The target is a DUF3168 domain-containing protein from Lactobacillaceae.

Target sequence: MTSPMNMLLNSIRDSLKTGDIPVKSRLPDATVPEPFIVIGTHFDDDAPSGKNGYEVLTTDLQIDLFYSIDSRTALEETIYSVKAQIKHATPQITRVTSNTITDDSVGRDVYHVIFIVTAII

Starting minibinder sequence: SVRGLRRRILLMLRHHLRKIRRAARKARRSGGKARANNIYRVRVYSKAFKVIAADGPPRLRRAIRRALQ

Backbone model:
Amino acid sequence: MTSPMNMLLNSIRDSLKTGDIPVKSRLPDATVPEPFIVIGTHFDDDAPSGKNGYEVLTTDLQIDLFYSIDSRTALEETIYSVKAQIKHATPQITRVTSNTITDDSVGRDVYHVIFIVTAII
Amino acid sequence: SVRGLRRRILLMLRHHLRKIRRAARKARRSGGKARANNIYRVRVYSKAFKVIAADGPPRLRRAIRRALQ
């Protein structure tokens, strides 16, 4: 598996695994306790744009963090470190943004952070 | 480009709709723990969909709402 997308995903996964938060390839069932990170979905823009005749592929990847509601301060520290791990995973990553919501789908409040990662591959 | 960003946002939203529909179908065909897990997936993906849809520029948000009618 040597595709540019798979290399990007592997770089991100490897960087995130240096932290303490388990990394999943799909949303686990409701019994799995937070925290965890899910990496699972990417979206490409393949419109022609290269000046030298080669196509430049811009991709967005969604990464989801589920985290305890107990401390917003702990959440913000975690968002900062996870963003850094993603951003430094490979030079191809050009942008990481995040949005935080409260999610009660498991019958209790959980922070859900949606990271959108933009890369050029 | 703004055009490329809009396309990627729309693809992301369409992907969430497919995941929602798939999880809803599985929930209808399942009982017990499997049903509960698929209902959970529907709820999580739907909330993520709303967040992603709300982040677009106003013109894009209006286009997304019309496409989802």

All structures and effects on binding described here come from a structure prediction model and are best read as plausible estimates, since none has been measured.

The first candidate changes M to D at position 12 and Y to L at position 45. In the parent sequence, M12 in the first helix rests against target F43 and I116, while Y45 in the second meets target L27. The candidate ranks lower. The binder shifts, L45 has no steady partner, and D12 keeps target F43 but loses I116. Although D12 hydrogen bonds to the backbone of target D44, their like charges lie close together, which may add to the cost of lost hydrophobic contact.

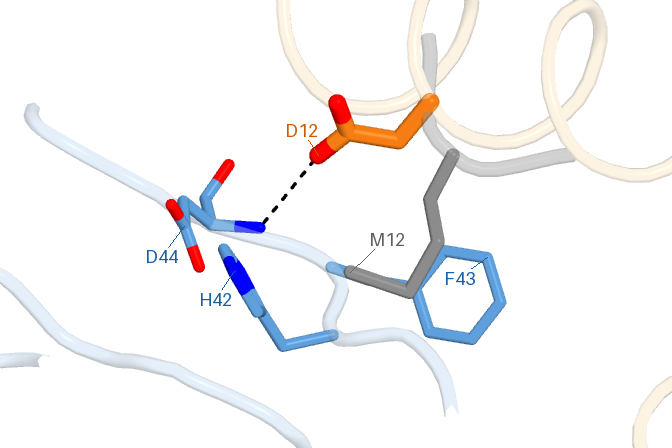
M to D at position 12 near target H42, F43 and D44, with the old binder overlaid on the new pose (old side chain gray, new orange, target residues blue). The close-ups each come from a single predicted structure, whose polar contacts are dashed; the description keeps to bonds found in a majority of the models.

The next mutations are M to I at position 12 and I to V at position 52, where the parent isoleucine only grazes target Q62. Predicted affinity decreases sharply. The binder cannot be placed with confidence, so no contacts explain the loss or assign it to either mutation.

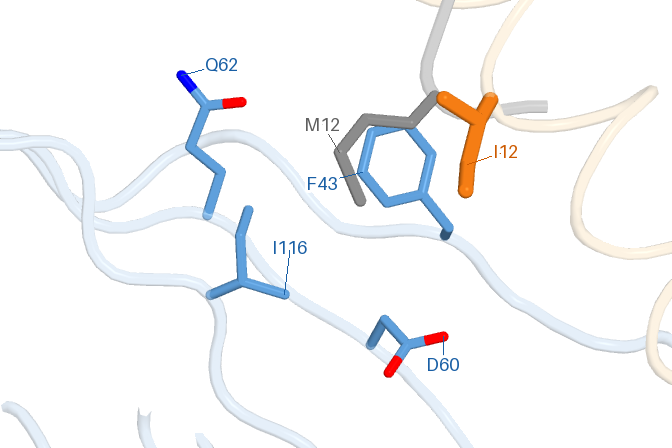
M to I at position 12, with target F43, D60, Q62 and I116.

Another candidate pairs H to Y at position 16 with A to I at position 48. Binder H16 hydrogen bonds to target Q62, and A48, in the second helix, scarcely reaches target Q62, H112 and I114. The result is a large predicted gain, and both mutations enter the parent sequence. Y16 keeps the hydrogen bond and lies against target F43 and Q62, while I48 packs against the residues that alanine only approached. The larger side chains probably fill spare room, although this candidate cannot separate their contributions.

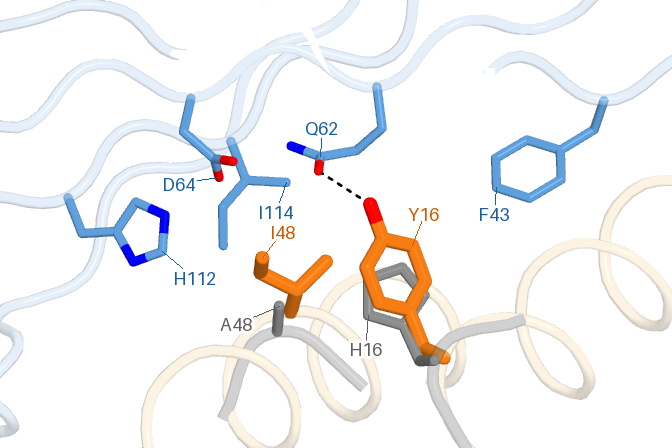
A to I at position 48 and H to Y at position 16, with target F43, Q62, D64, H112 and I114.

M to W at position 12 is then combined with K to I at position 47. Here M12 contacts target F43 and D60, and K47 forms salt bridges with target D103 and D104 and a hydrogen bond with S105. The pair is predicted to destabilize the complex greatly. I47 retains packing against target I101 and D103 but cannot make the polar interactions. W12 still meets target F43, yet binder R8 loses packing against target D45, T58 and D60. Either the missing charge or crowding by tryptophan could be responsible.

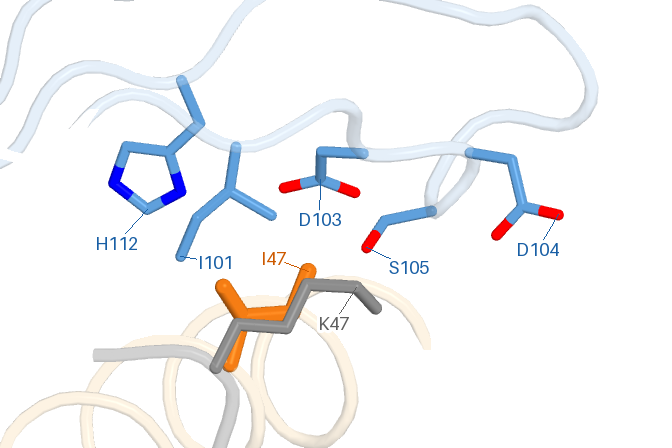
K to I at position 47, with target I101, D103, D104, S105 and H112.

P to R at position 58 replaces a second-helix residue that has no consistent contact with the target. This candidate ranks higher and becomes the parent sequence. R58 only brushes target N99, which hardly explains the gain. Elsewhere, binder R8 adds packing against target F43, D44 and T59, while binder H15 and I48 lose some contacts. Removing a proline, which constrains the backbone, may let the helices settle differently.

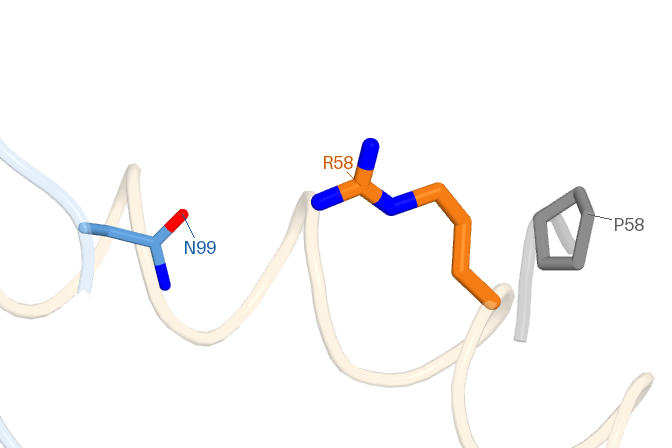
P to R at position 58 near target N99, with the old binder overlaid on the new pose.

The following candidate changes I to S at position 48, where the isoleucine now leans on target H112. The mutation is predicted to be deleterious. Serine makes only glancing contact with target Q62, D64, H112 and I114, and binder R41 and V44 lose hydrogen bonds to the target. Like the original alanine, it seems too small to cover this patch of sheet.

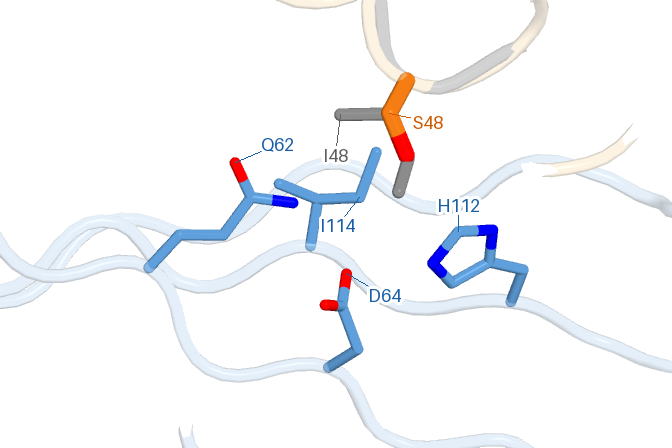
I to S at position 48, with target Q62, D64, H112 and I114.

Near the start of the first helix, G to W at position 4 replaces a glycine that just reaches target D45. Predicted affinity decreases. Tryptophan lies against target D45 and A47, but binder R8 loses target T59, and the backbone of binder V44 loses its hydrogen bond to target S105. Added contact at the edge may come at the expense of the fit elsewhere.

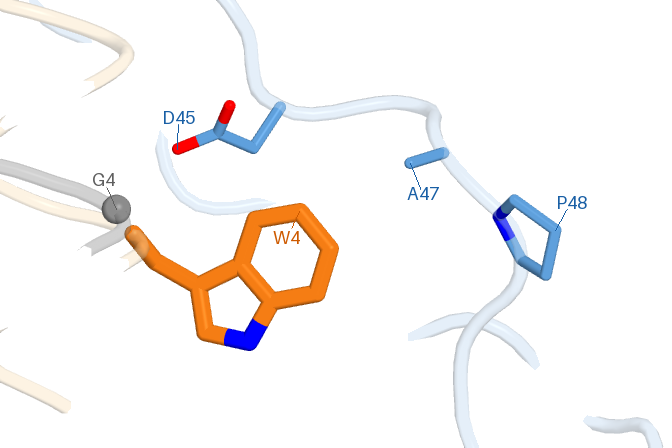
G to W at position 4, with target D45, A47 and P48.

R to M at position 41 alters a second-helix residue that forms a salt bridge with target D29 and a hydrogen bond to the backbone of target L27. A large predicted loss follows. Methionine makes neither interaction and only skims L27. Because this mutation stands alone, it suggests that this target loop favors the charged, hydrogen-bonding tip of arginine over a chain that is merely long and flexible.

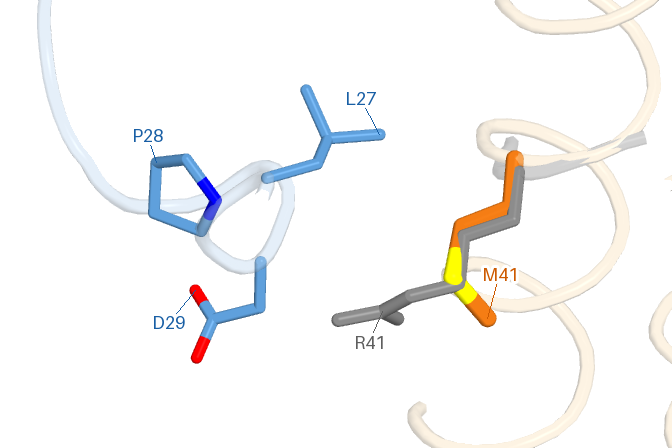
R to M at position 41, with target L27, P28 and D29.

The next candidate carries R to Y at position 8 and K to G at position 47. R8 stretches across target F43 to D45 and T58 to D60, forming salt bridges with D45 and D60. K47 lies along target I101 and D103 and pairs with D104. The candidate ranks far lower. In a shifted pose, Y8 touches target T59 and D60 and hydrogen bonds to the D60 backbone, while G47 makes almost no contact. Losing salt bridges on both helices is a likely cause, although the share of each is unknown.

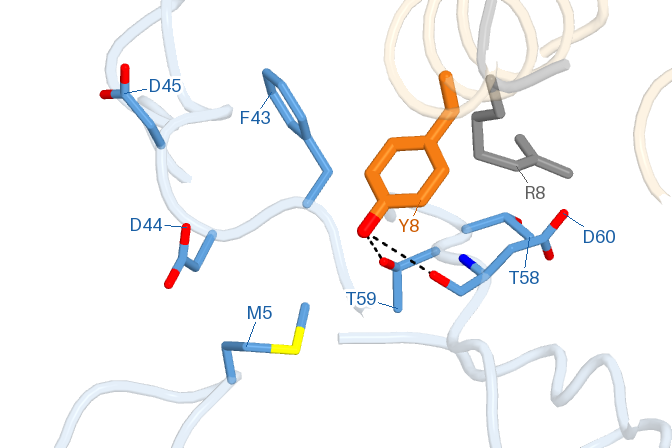
R to Y at position 8, with target M5, F43, D44, D45, T58, T59 and D60.

Y to A at position 40 comes together with I to V at position 52. Y40 sits among the target loop residues L27, A30, S105 and V106, whereas I52 has only marginal contact with target Q62. These mutations are predicted to destabilize the complex. A40 retains only target V106, and V52 stays peripheral. The missing ring, which spanned two loops, is the more obvious explanation, but the valine may also contribute.

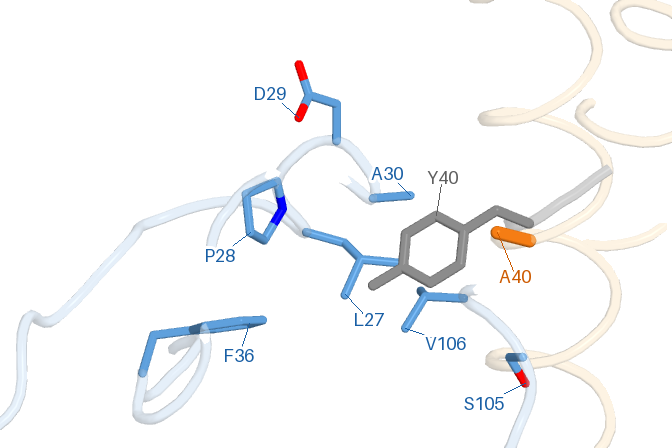
Y to A at position 40, with target L27, P28, D29, A30, F36, S105 and V106.

Another pair is Y to R at position 16 and R to F at position 43. Y16 contacts and hydrogen bonds to target Q62. R43 rests on target S105 and engages D104 through a salt bridge and a hydrogen bond to its backbone. The predicted loss is large, and no reliable pose emerges. Phenylalanine would be a poor partner for the acidic loop, but there are no contacts with which to check that idea.

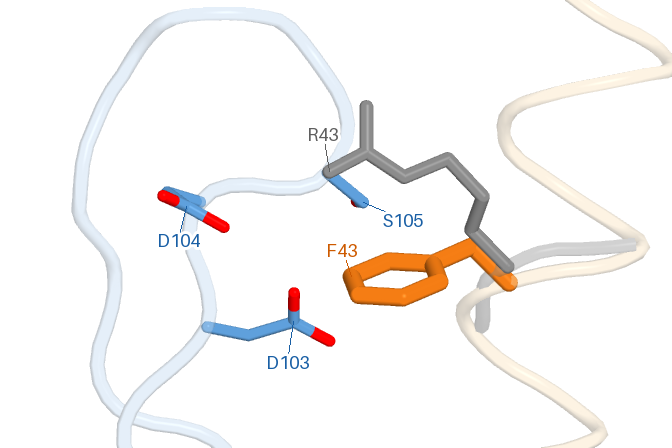
R to F at position 43, with target D103, D104 and S105.

M to N at position 12 is tested alone, replacing a side chain that touches target F43, D60 and I116. Predicted affinity decreases steeply. Asparagine keeps only F43, and hydrogen bonds from binder Y16, R41 and V44 disappear. Methionine probably suits this site by being long, nonpolar and flexible. A need for its shape as well as its hydrophobicity would also fit the losses with aspartate, isoleucine and tryptophan, though each came with another mutation.

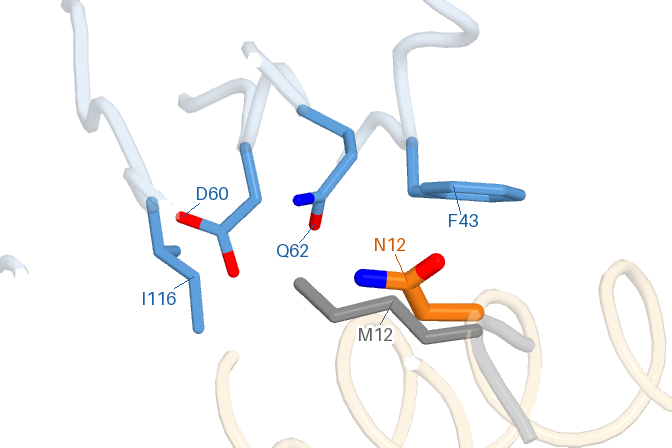
M to N at position 12, with target F43, D60, Q62 and I116.

The next candidate changes R to K at position 43 and R to V at position 59. These arginines form salt bridges with target D104 and D60, respectively. It ranks below the parent sequence. K43 stays against target S105 but no longer engages D104, and V59 has no stable contact. Either lost salt bridge could account for the result, and keeping a positive charge at position 43 does not preserve arginine's modelled interactions.

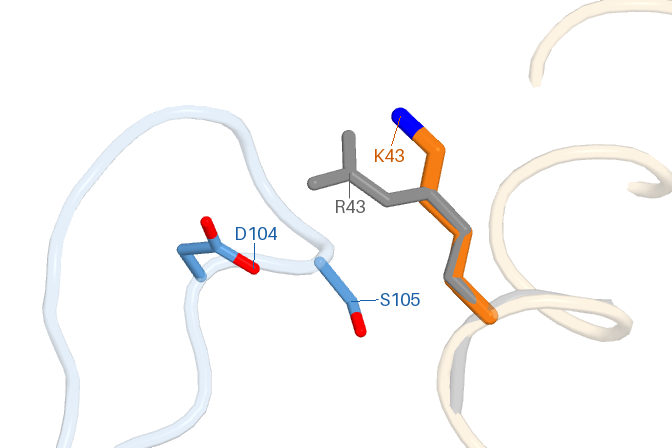
R to K at position 43, with target D104 and S105.

H to L at position 15 replaces a first-helix histidine lying against target T41 and F43. The mutation is predicted to be neutral and is not carried forward. Leucine only grazes target H42, and some contacts elsewhere are lost, while binder I48 gains packing against target Q62 and I114. These changes may offset each other, or the histidine may contribute little.

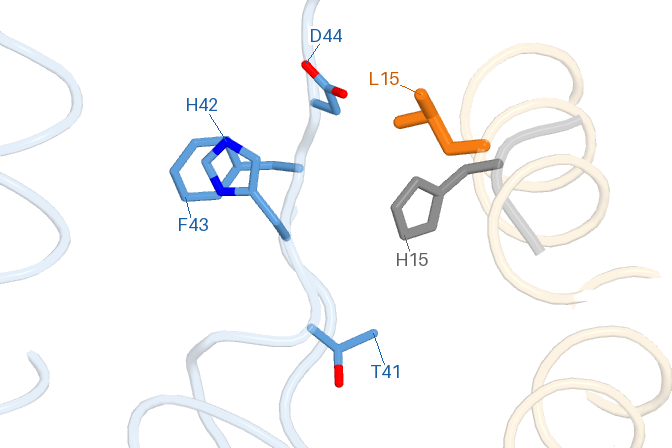
H to L at position 15, with target T41, H42, F43 and D44.

V to A at position 42 and P to A at position 57 both affect second-helix residues without a steady target partner. Together they are predicted to be beneficial, and both join the parent sequence. Neither alanine makes steady contact, so the gain has no direct explanation at the interface. Binder R41 trades its hydrogen bond to target L27 for packing, and binder I48 and R59 gain contact with target I114 and R95, respectively. Alanine favors helices more than valine or proline does, so an effect on the binder's own structure is plausible.

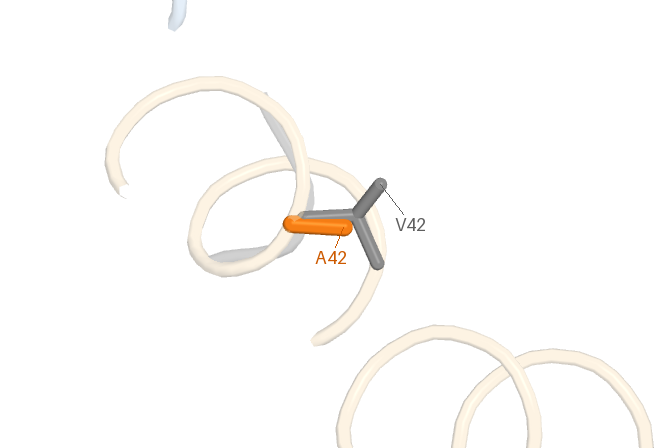
V to A at position 42, with no target residue near enough to be drawn.

M to D at position 12 returns, now with I to F at position 48. In the parent sequence, M12 meets target F43 and I116, and I48 meets target H112 and I114. The combination is predicted to be strongly deleterious, and the binder's placement becomes uncertain. Aspartate on a hydrophobic patch is a likely liability, but the effect of phenylalanine cannot be judged separately.

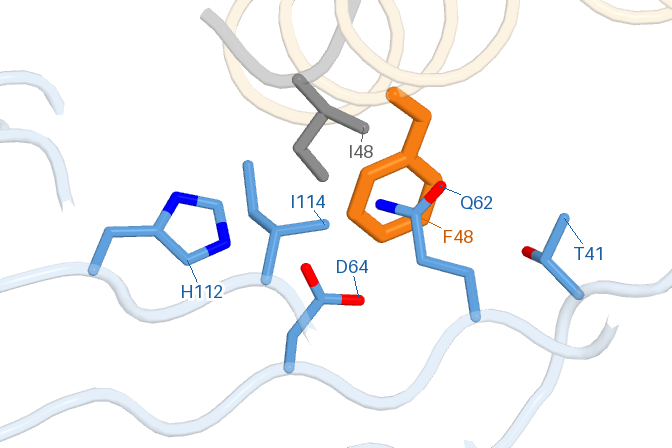
I to F at position 48, with target T41, Q62, D64, H112 and I114.

G to R at position 4 is paired with N to I at position 37. G4 lies just within reach of target D45, while N37 touches target D29 and hydrogen bonds to the backbone of A30. This candidate ranks much lower. R4 packs against target D45 without a salt bridge, and I37 keeps D29 but cannot form the hydrogen bond. Binder R8, L11 and M12 also lose contacts, so a disturbed first helix and a weaker hold on the loop are both possible causes.

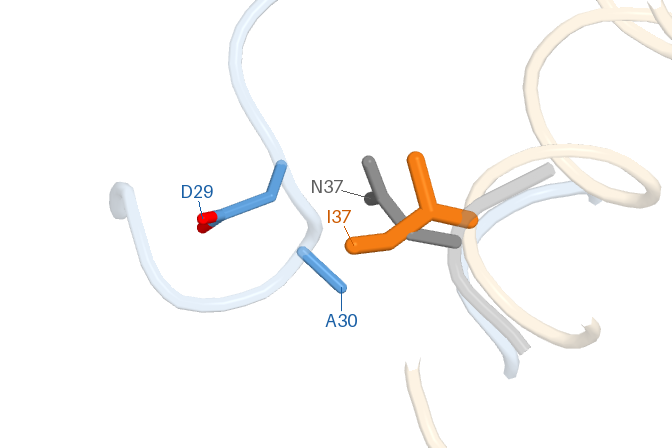
N to I at position 37, with target D29 and A30.

Y to H at position 16 restores the starting residue where tyrosine both packs against and hydrogen bonds to target Q62. Predicted affinity is essentially unchanged, and the parent sequence keeps Y16. Histidine preserves the hydrogen bond, so the extra packing of tyrosine appears dispensable. This points to I48 as the main source of their earlier joint gain, although the surrounding sequence has since changed.

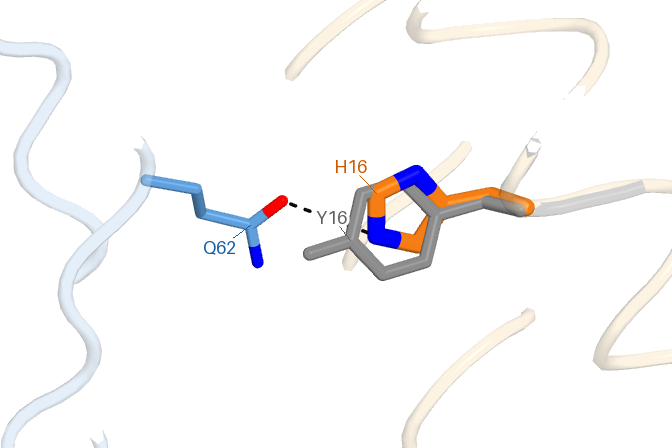
Y to H at position 16, with target Q62.

The best design overall carries H to Y at position 16, V to A at position 42, A to I at position 48, P to A at position 57 and P to R at position 58. It ranks far higher than the starting design, and its interface is predicted with confidence.

Final sequence: SVRGLRRRILLMLRHYLRKIRRAARKARRSGGKARANNIYRARVYSKIFKVIAADGARRLRRAIRRALQ

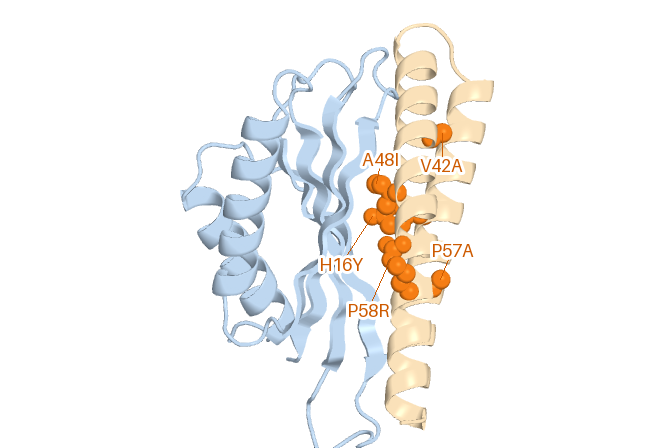
The final complex, with the target in pale blue, the binder in pale orange and the side chains that differ from the start as orange spheres.

For this target, the predictions favor a binder that covers the nonpolar parts of the sheet and meets the surrounding aspartates with positive charges. The clearest evidence, from single mutations, supports methionine at position 12 against target F43 and I116, arginine at position 41 beside target L27 and D29, and isoleucine at position 48 over target H112 and I114. Paired mutations give less certain support to binder R8 and R59 near target D60, R43 and K47 at the target's D104 loop, an aromatic ring at position 40 between the loops, and a hydrogen bond donor at position 37. Histidine and tyrosine serve about equally at position 16, and position 15 tolerates leucine. The favored designs also replace the prolines at positions 57 and 58. The predictions argue against short polar residues at positions 12 and 48, bulky residues at position 4, and the removal of the arginines and lysine that pair with the target's aspartates.